Side chains at the interface of a minibinder and tRNA(adenine(34)) deaminase

The starting design was a 66-residue helical minibinder that lay against tRNA(adenine(34)) deaminase, mainly along the target's C-terminal helix. Every structure and binding outcome described here was computed, and none was tested by experiment.

Target sequence: MITDSDMQHLHRCIELAAEAVKAGDEPFGSVLVDDEGRVLHEDRNRANTVDATYHPEIAVAKWAAQNMNPDARAKAVVYTSGEHCTMCSAAHAWAGLGRIVYVSSSKQLSEWMDEMGVESSSPINTLSIQEVAPNIPVDGPVAGLDDKVKALQRRALQKG

Starting binder sequence: RHVPEPATESFVDMADAKGIDDYPEFFELFDYFEDLVEELGLDVVARMSDDELYRRILAVRARARQ

Predicted structure:
């Protein structure tokens, strides 16, 4: 169930995604929150300005692995504008992180790219979070907010 | 809500033309844009120029703030 607190963190993810677009990167943002509701770490996509593996989801997973004890990681929640890809899902699981909440799914992104006439290819199989790591509790997509992510995806294509 | 791609493209084109780079404003205007599409329909909105679309979105916002 998505709470008001969850929604606030998801809005922050969308802000981070928008910052990525402004910087010339892909529209993705993530927020790591502890079991007391405190934001511990945030990041955005830097795939174009740094390197293709710089996704916010793996960045927060690595930060958590380096900065939090295992019990704290297991109780933490990761919020993100777009569902973790296969790489990031694996990193989240290896870091022992808890619940994921996402605004838009990988399936939605694929559908949007098709609608926008974008030929896409991926060097990896596109799997859902739970196909990669079945024990991760997952919530999403979030109706209403997902359209804002779509608008950012469209803008990113037009600026890129 | 579900915003069809032609409407999304129209909004983003308008936002780029108007230099709307403040993302709180971008998202606020997007919300009023969705209201406009619901009110007038996709076909009407899709035929608008960027200037007309912007003006109409601002009118929706002005009414909502009253």
């Amino acid at each position: 169930m998505i709470t008001d607190s969850d929604m606030q963190h998801l809005h922050r993810c969308i802000e981070l995604a928008a910052e990525a677009v402004k910087a010339g990167d892909e529209p993705f943002g993530s927020v790591l929150v502890d079991d007391e509701g405190r934001v511990l770490h945030e990041d955005r996509n830097r795939a174009n300005t740094v390197d293709a593996t710089y996704h916010p989801e793996i960045a927060v997973a690595k930060w958590a692995a380096q900065n939090m004890n295992p019990d704290a990681r297991a109780k933490a929640v990761v919020y993100t504008s777009g569902e973790h890809c296969t790489m990031c899902s694996a990193a989240h699981a290896w870091a022992g992180l808890g619940r994921i909440v996402y605004v838009s799914s990988s399936k939605q992104l694929s559908e949007w790219m098709d609608e926008m006439g974008v030929e896409s290819s991926s060097p990896i199989n596109t799997l859902s979070i739970q196909e990669v790591a079945p024990n991760i509790p997952v919530d999403g997509p979030v109706a209403g907010l997902d359209d804002k992510v779509k608008a950012l995806q469209r803008r990113a294509l037009q600026k890129g | 809500r579900h915003v069809p791609e032609p409407a999304t493209e129209s909004f983003v084109d308008m936002a780029d033309a108007k230099g709307i780079d403040d993302y709180p404003e971008f998202f606020e205007l997007f919300d009023y844009f969705e209201d406009l599409v619901e009110e007038l329909g996709l076909d009407v909105v899709a035929r608008m120029s960027d200037d007309e679309l912007y003006r109409r979105i601002l009118a929706v916002r002005a009414r909502a703030r009253q």

The binder's first helix ran past target A151, R154, R155 and Q158. Its second helix presented Y23, F26, F27 and F30 to a patch formed by target I14, A18, A151, L152 and neighbouring charged side chains. Around these, binder E5 paired with target R154, binder D16 and D21 with target R155, and binder D31 with target K148. Each variant was built on the current lead, the best design up to that point, and compared with it.

The first variant combined E5D and E9R in the first helix, and predicted binding was improved. Binder E5 had placed its negative charge close to target E115. The shorter D5 avoided that approach and gained a backbone hydrogen bond to E115, while still packing on target E115 and M116 and pairing with R154. Binder R9 packed on target R154 as the glutamate had, but now brought like charges together. Relief of repulsion at position 5 is a plausible explanation, though neither swap was tested alone. Both were carried forward.

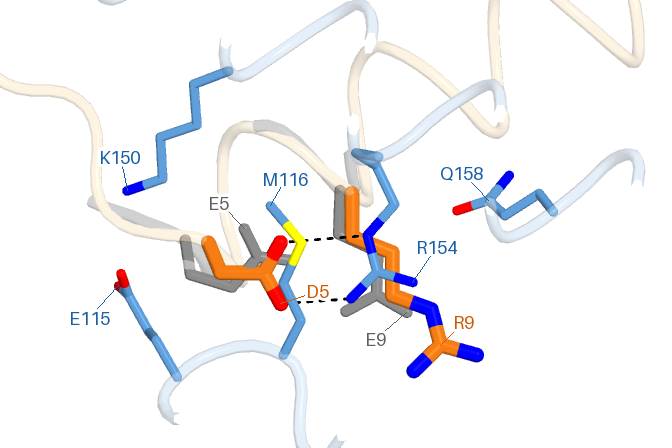
E5D and E9R near target E115, M116 and R154, with old side chains in gray, new ones in orange and target residues in blue. Only one of the repeated predictions is pictured each time, with dashes for its possible hydrogen bonds; only those that persist from model to model count as bonds in the text.

Next came P4K with D5I, a pair disfavored by the calculation. Binder P4 had only grazed target E115 and K150, and neither K4 nor I5 held a steady contact. The salt bridge to target R154 disappeared, along with the contacts to E115 and M116 and the backbone hydrogen bond from binder V3 to target K150. Isoleucine cannot replace a carboxylate, so an anchor for the N-terminal segment was probably lost.

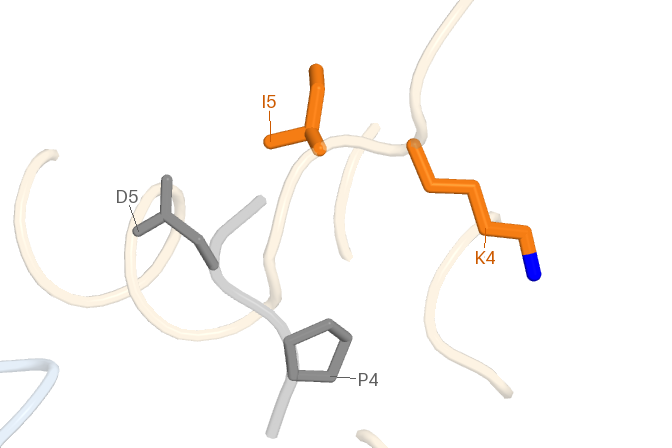
P4K and D5I, with the old binder laid onto the new pose and no target residue near enough to draw.

With V12H and I20T, the design was expected to be a much weaker binder. Binder V12 had rested against target R154, R155 and Q158, and the backbone of loop residue I20 had hydrogen-bonded to R155. The variant could not be placed reliably on the target. Histidine may have fitted poorly where a compact valine had sat, or threonine may have disturbed the loop.

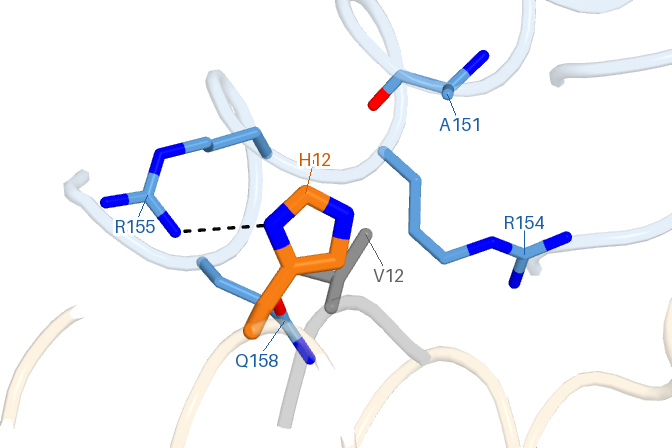
V12H beside target A151, R154, R155 and Q158.

The single swap H2Q, in the N-terminal loop, gave a better predicted binder. Histidine had made only glancing contact with target D147. Glutamine hydrogen-bonded to target W112 and D147 and packed against both, as well as K150. Its flexible side chain ends in an amide that can both donate and accept hydrogen bonds, which likely suited this mixed aromatic and charged site. This variant became the current lead.

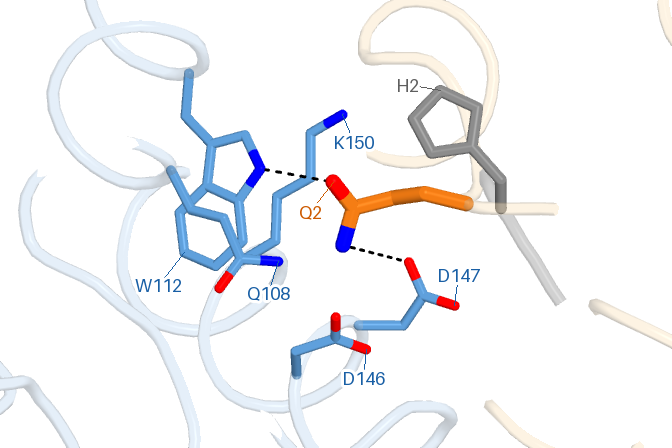
H2Q among target Q108, W112, D146, D147 and K150.

When V12G was paired with E34K, predicted binding was sharply reduced. Binder V12 had packed on target R154 and R155, while binder E34 had sat near the like charge of target D147. No dependable pose emerged. Lysine might be expected to suit an acidic neighbour, but glycine removes the packing side chain and tends to destabilize helices, making position 12 the likelier, though unproven, cause.

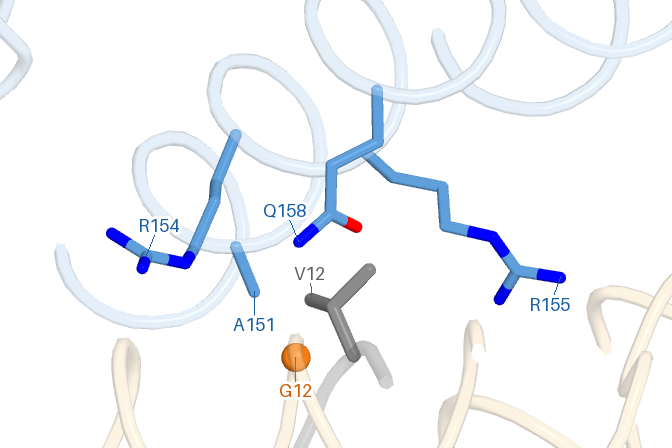
V12G beside target A151, R154, R155 and Q158.

F30V and E34D, both in the second helix, left predicted binding essentially unchanged. Binder F30 had packed on target D147 and A151, whereas V30 packed on D147 and K148. D34 added packing on target D147 but kept the charge conflict. Binder T8, V12 and Y23 also picked up contacts with target K150, A151 and K22, respectively. At least in this pairing, position 30 did not need an aromatic ring. Neither swap was kept.

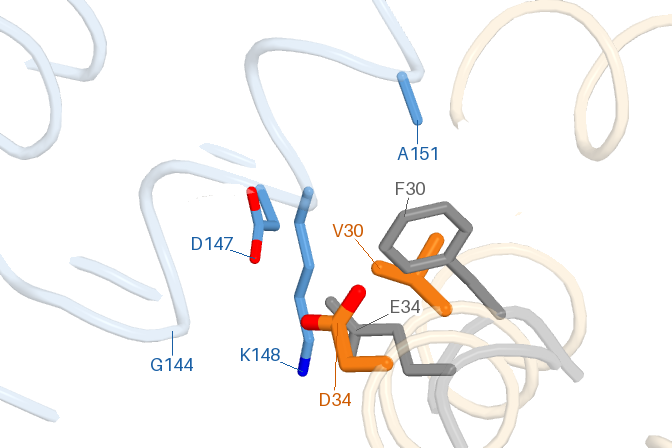
F30V and E34D near target G144, D147, K148 and A151.

A variant carrying V3I and F27K was strongly disfavored by the calculation. Binder V3 had packed on target D147 and made backbone hydrogen bonds to D147 and K150. Binder F27 had covered target I14, A18, K148 and L152. The variant had no trustworthy pose. V3I is conservative, whereas F27K puts a positive charge into a largely nonpolar patch beside a target lysine, so F27K was probably the more disruptive swap.

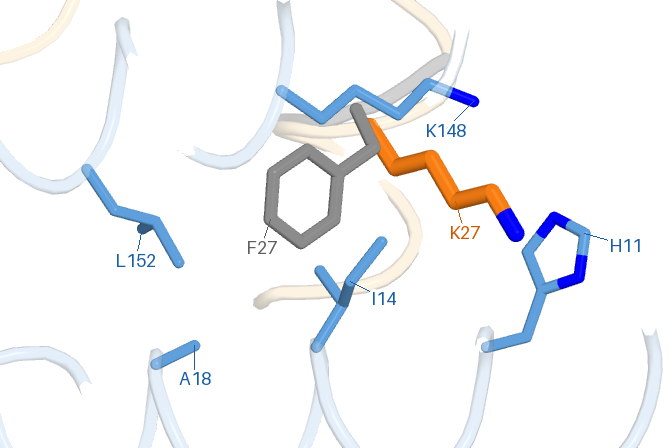
F27K against target H11, I14, A18, K148 and L152, with the variant laid onto the earlier pose.

Y23M together with E34K made a poorer predicted binder. Binder Y23 had packed on target A18, L152 and R155 and hydrogen-bonded to R155, but methionine reached only A18. K34 turned the repulsion with target D147 into a salt bridge, and binder V12 gained contact with target Q158. However, binder V3 no longer packed on target D147, nor binder F27 on target L152. The new ion pair apparently could not offset the lost packing and hydrogen bond.

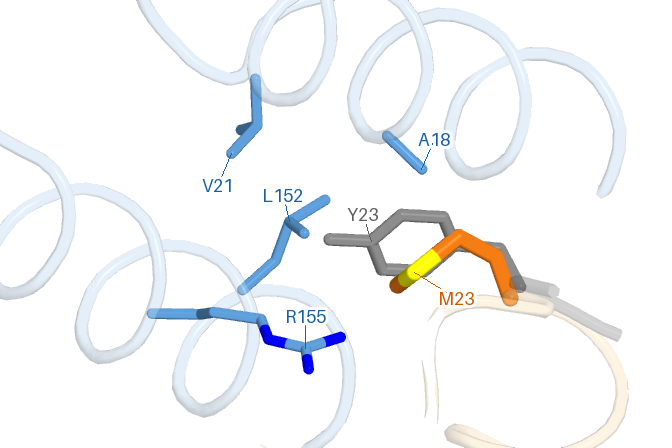
Y23M near target A18, V21, L152 and R155.

R9K on its own made no appreciable difference to predicted binding. Lysine packed on target R154 as arginine had, and although still positive, it no longer made the close approach between like charges. That repulsion seems to have cost little. The current lead retained R9.

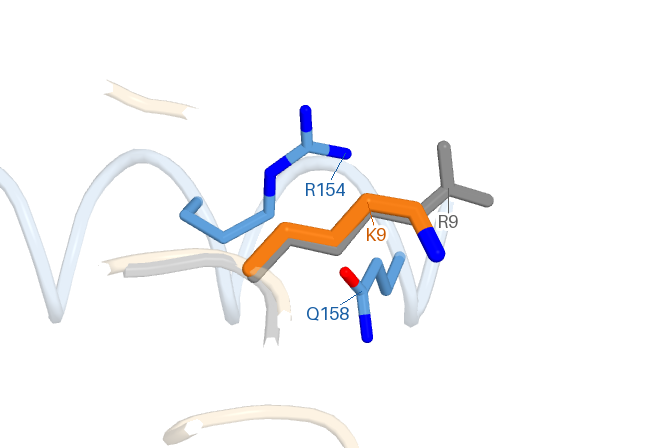
R9K beside target R154 and Q158.

After the single swap F30E, predicted binding was greatly reduced. Phenylalanine had packed on target D147 and A151, and with glutamate the model found no convincing placement. A carboxylate here would face an aspartate and the methyl group of an alanine, inviting repulsion and the burial of a charge. Since valine had been tolerated alongside E34D, nonpolar character appeared to matter more than size.

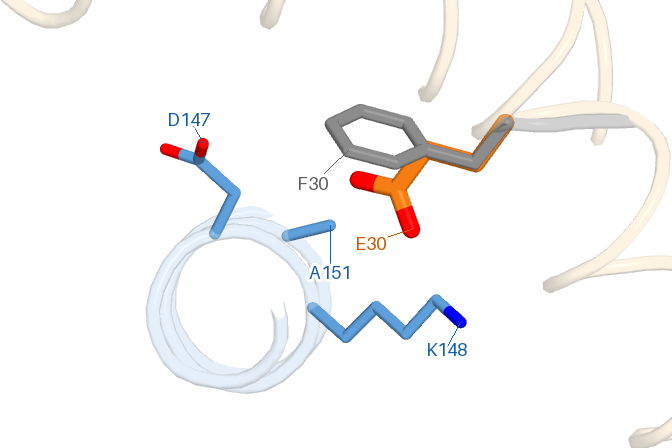
F30E near target D147, K148 and A151, with the variant laid onto the earlier pose.

A15V, in the first helix, was expected to give a weaker binder. Both alanine and valine only brushed target R155, and binder V12 gained packing on target Q158, so the contacts did not explain the result. The lower helix propensity of valine is one possibility.

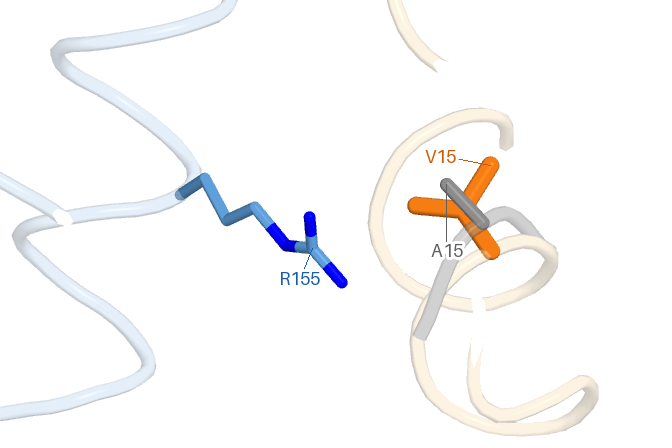
A15V beside target R155.

The combination of P4Y and Y23M was a far poorer predicted binder. Binder P4 had lain at the fringe of target E115 and K150, while Y23 had engaged target A18, L152 and R155. The pose was now too uncertain to interpret. Both variants containing M23 had fallen behind, consistent with a preference for tyrosine, but replacing the rigid proline with a bulky residue could also have unsettled the N-terminal loop.

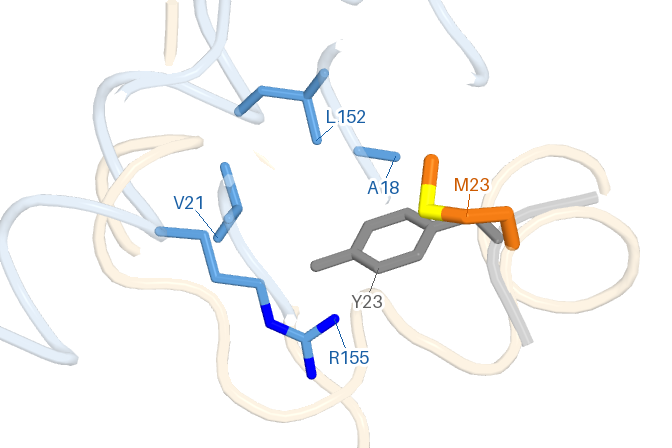
Y23M near target A18, V21, L152 and R155, with the variant laid onto the earlier pose.

For R9V with Y23F, predicted binding was heavily reduced. V9 still packed on target R154. F23 packed on target A18, V21 and L152, but lost contact with R155, including the hydrogen bond that phenylalanine has no hydroxyl to make. Binder D21 gained a salt bridge to target K159, while binder Q2 lost its hold on target W112 and its hydrogen bond to D147. The missing hydroxyl may have let the binder shift, although a valine in the first helix could have contributed.

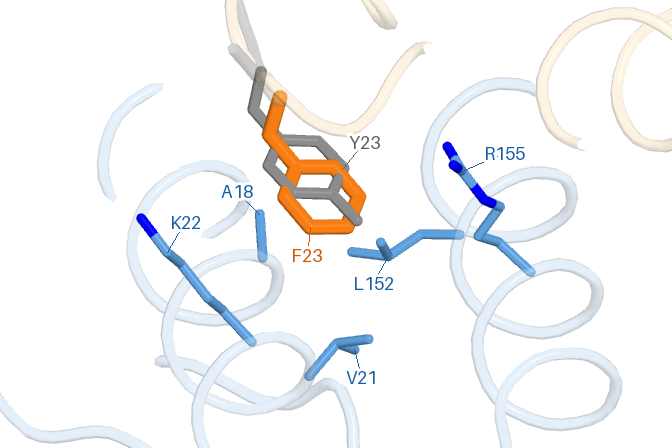
Y23F among target A18, V21, K22, L152 and R155.

D16S, tested alone, was disfavored by the calculation. Binder D16 had formed a salt bridge with target R155 and a hydrogen bond with Q158, and the short, neutral serine scarcely reached either. Binder Y23 also lost its hydrogen bond to R155, though V12 gained packing on target A151. The aspartate may therefore have held the target arginine in position for the tyrosine.

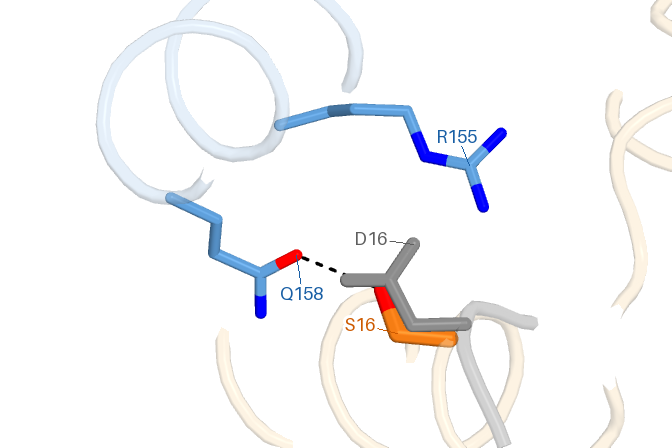
D16S beside target R155 and Q158.

L42A in the third helix and D50P in the fourth together improved predicted binding. Neither position had steady contact with the target before or after, so the interface offered no explanation. An effect on the binder's own fold is possible, as proline can suit the start of a helix, but the two contributions could not be separated. Both swaps entered the current lead.

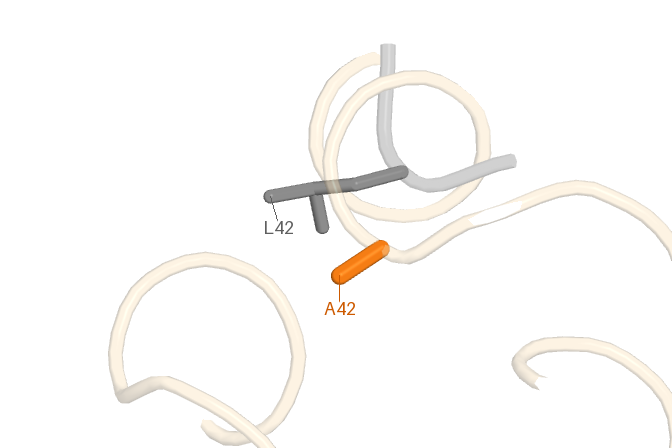
L42A, with no target residue near enough to draw.

With D5P and F26W, the design was expected to be a far weaker binder. W26 kept the phenylalanine's packing on target A151 and R155 and added L152. P5, however, gave up the contacts that aspartate had made with target E115, M116 and R154, and binder Q2 lost target W112 and its hydrogen bond to D147. As with I5, removing the acid coincided with a looser N-terminal segment, although the larger ring at position 26 may have shared responsibility.

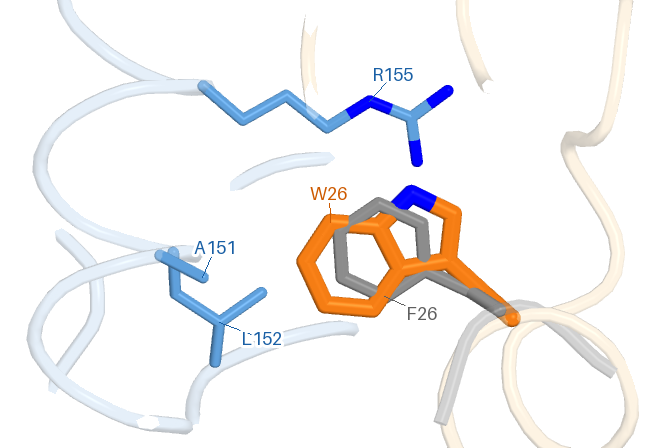
F26W against target A151, L152 and R155.

The pair F30Y and D31V was strongly disfavored by the calculation. Binder F30 had packed on target D147, K148 and A151, and binder D31 had formed a salt bridge with K148. No reliable pose remained. Valine could not supply that ion pair, and the tyrosine hydroxyl may have been hard to accommodate, so either swap could have been at fault.

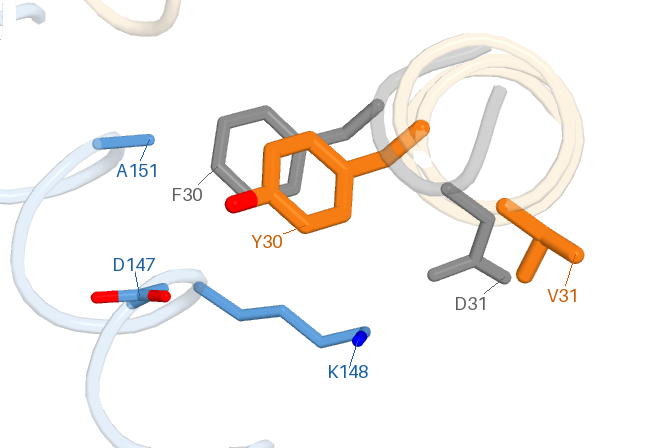
F30Y and D31V near target D147, K148 and A151.

The best design overall carried H2Q, E5D, E9R, L42A and D50P. It was a far better predicted binder than the starting design, and its interface was modelled with confidence.

Final binder sequence: RQVPDPATRSFVDMADAKGIDDYPEFFELFDYFEDLVEELGADVVARMSPDELYRRILAVRARARQ

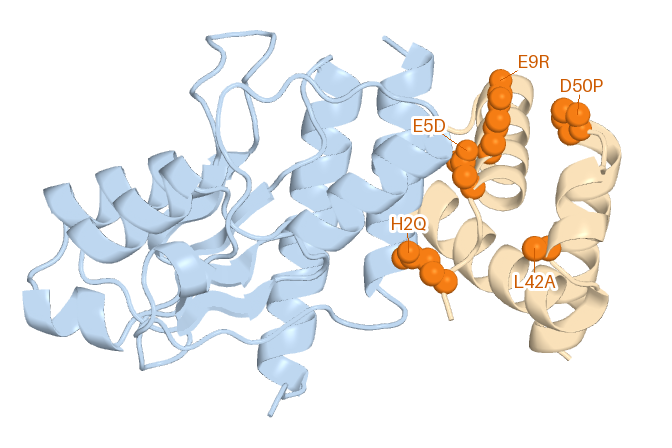
The final complex, with the target in pale blue, the binder in pale orange and side chains that differ from the start as orange spheres.

Against this target, the predictions favor a nonpolar centre with well-placed polar groups around it. The centre used binder F27 on target I14, A18 and L152, binder F26 and a nonpolar residue at position 30 around target A151, and a compact V12 against target R154 and R155. Target R155 was best served by an acid at binder position 16 and a tyrosine at 23, supported by D21 and the backbone of I20. At the binder's N-terminus, the predictions favor glutamine at position 2 for target W112 and D147, and aspartate at 5 for target R154. Binder D31 supplied the partner for target K148.

The calculations argue against an acid at binder position 30, serine at 16 and valine at 15. With less certainty, since the swaps came in pairs, they also argue against lysine at 27, glycine or histidine at 12, and removing D5, D31 or the Y23 hydroxyl. Position 9 accepted either arginine or lysine, and no variant that relieved the charge conflict at position 34 improved predicted binding.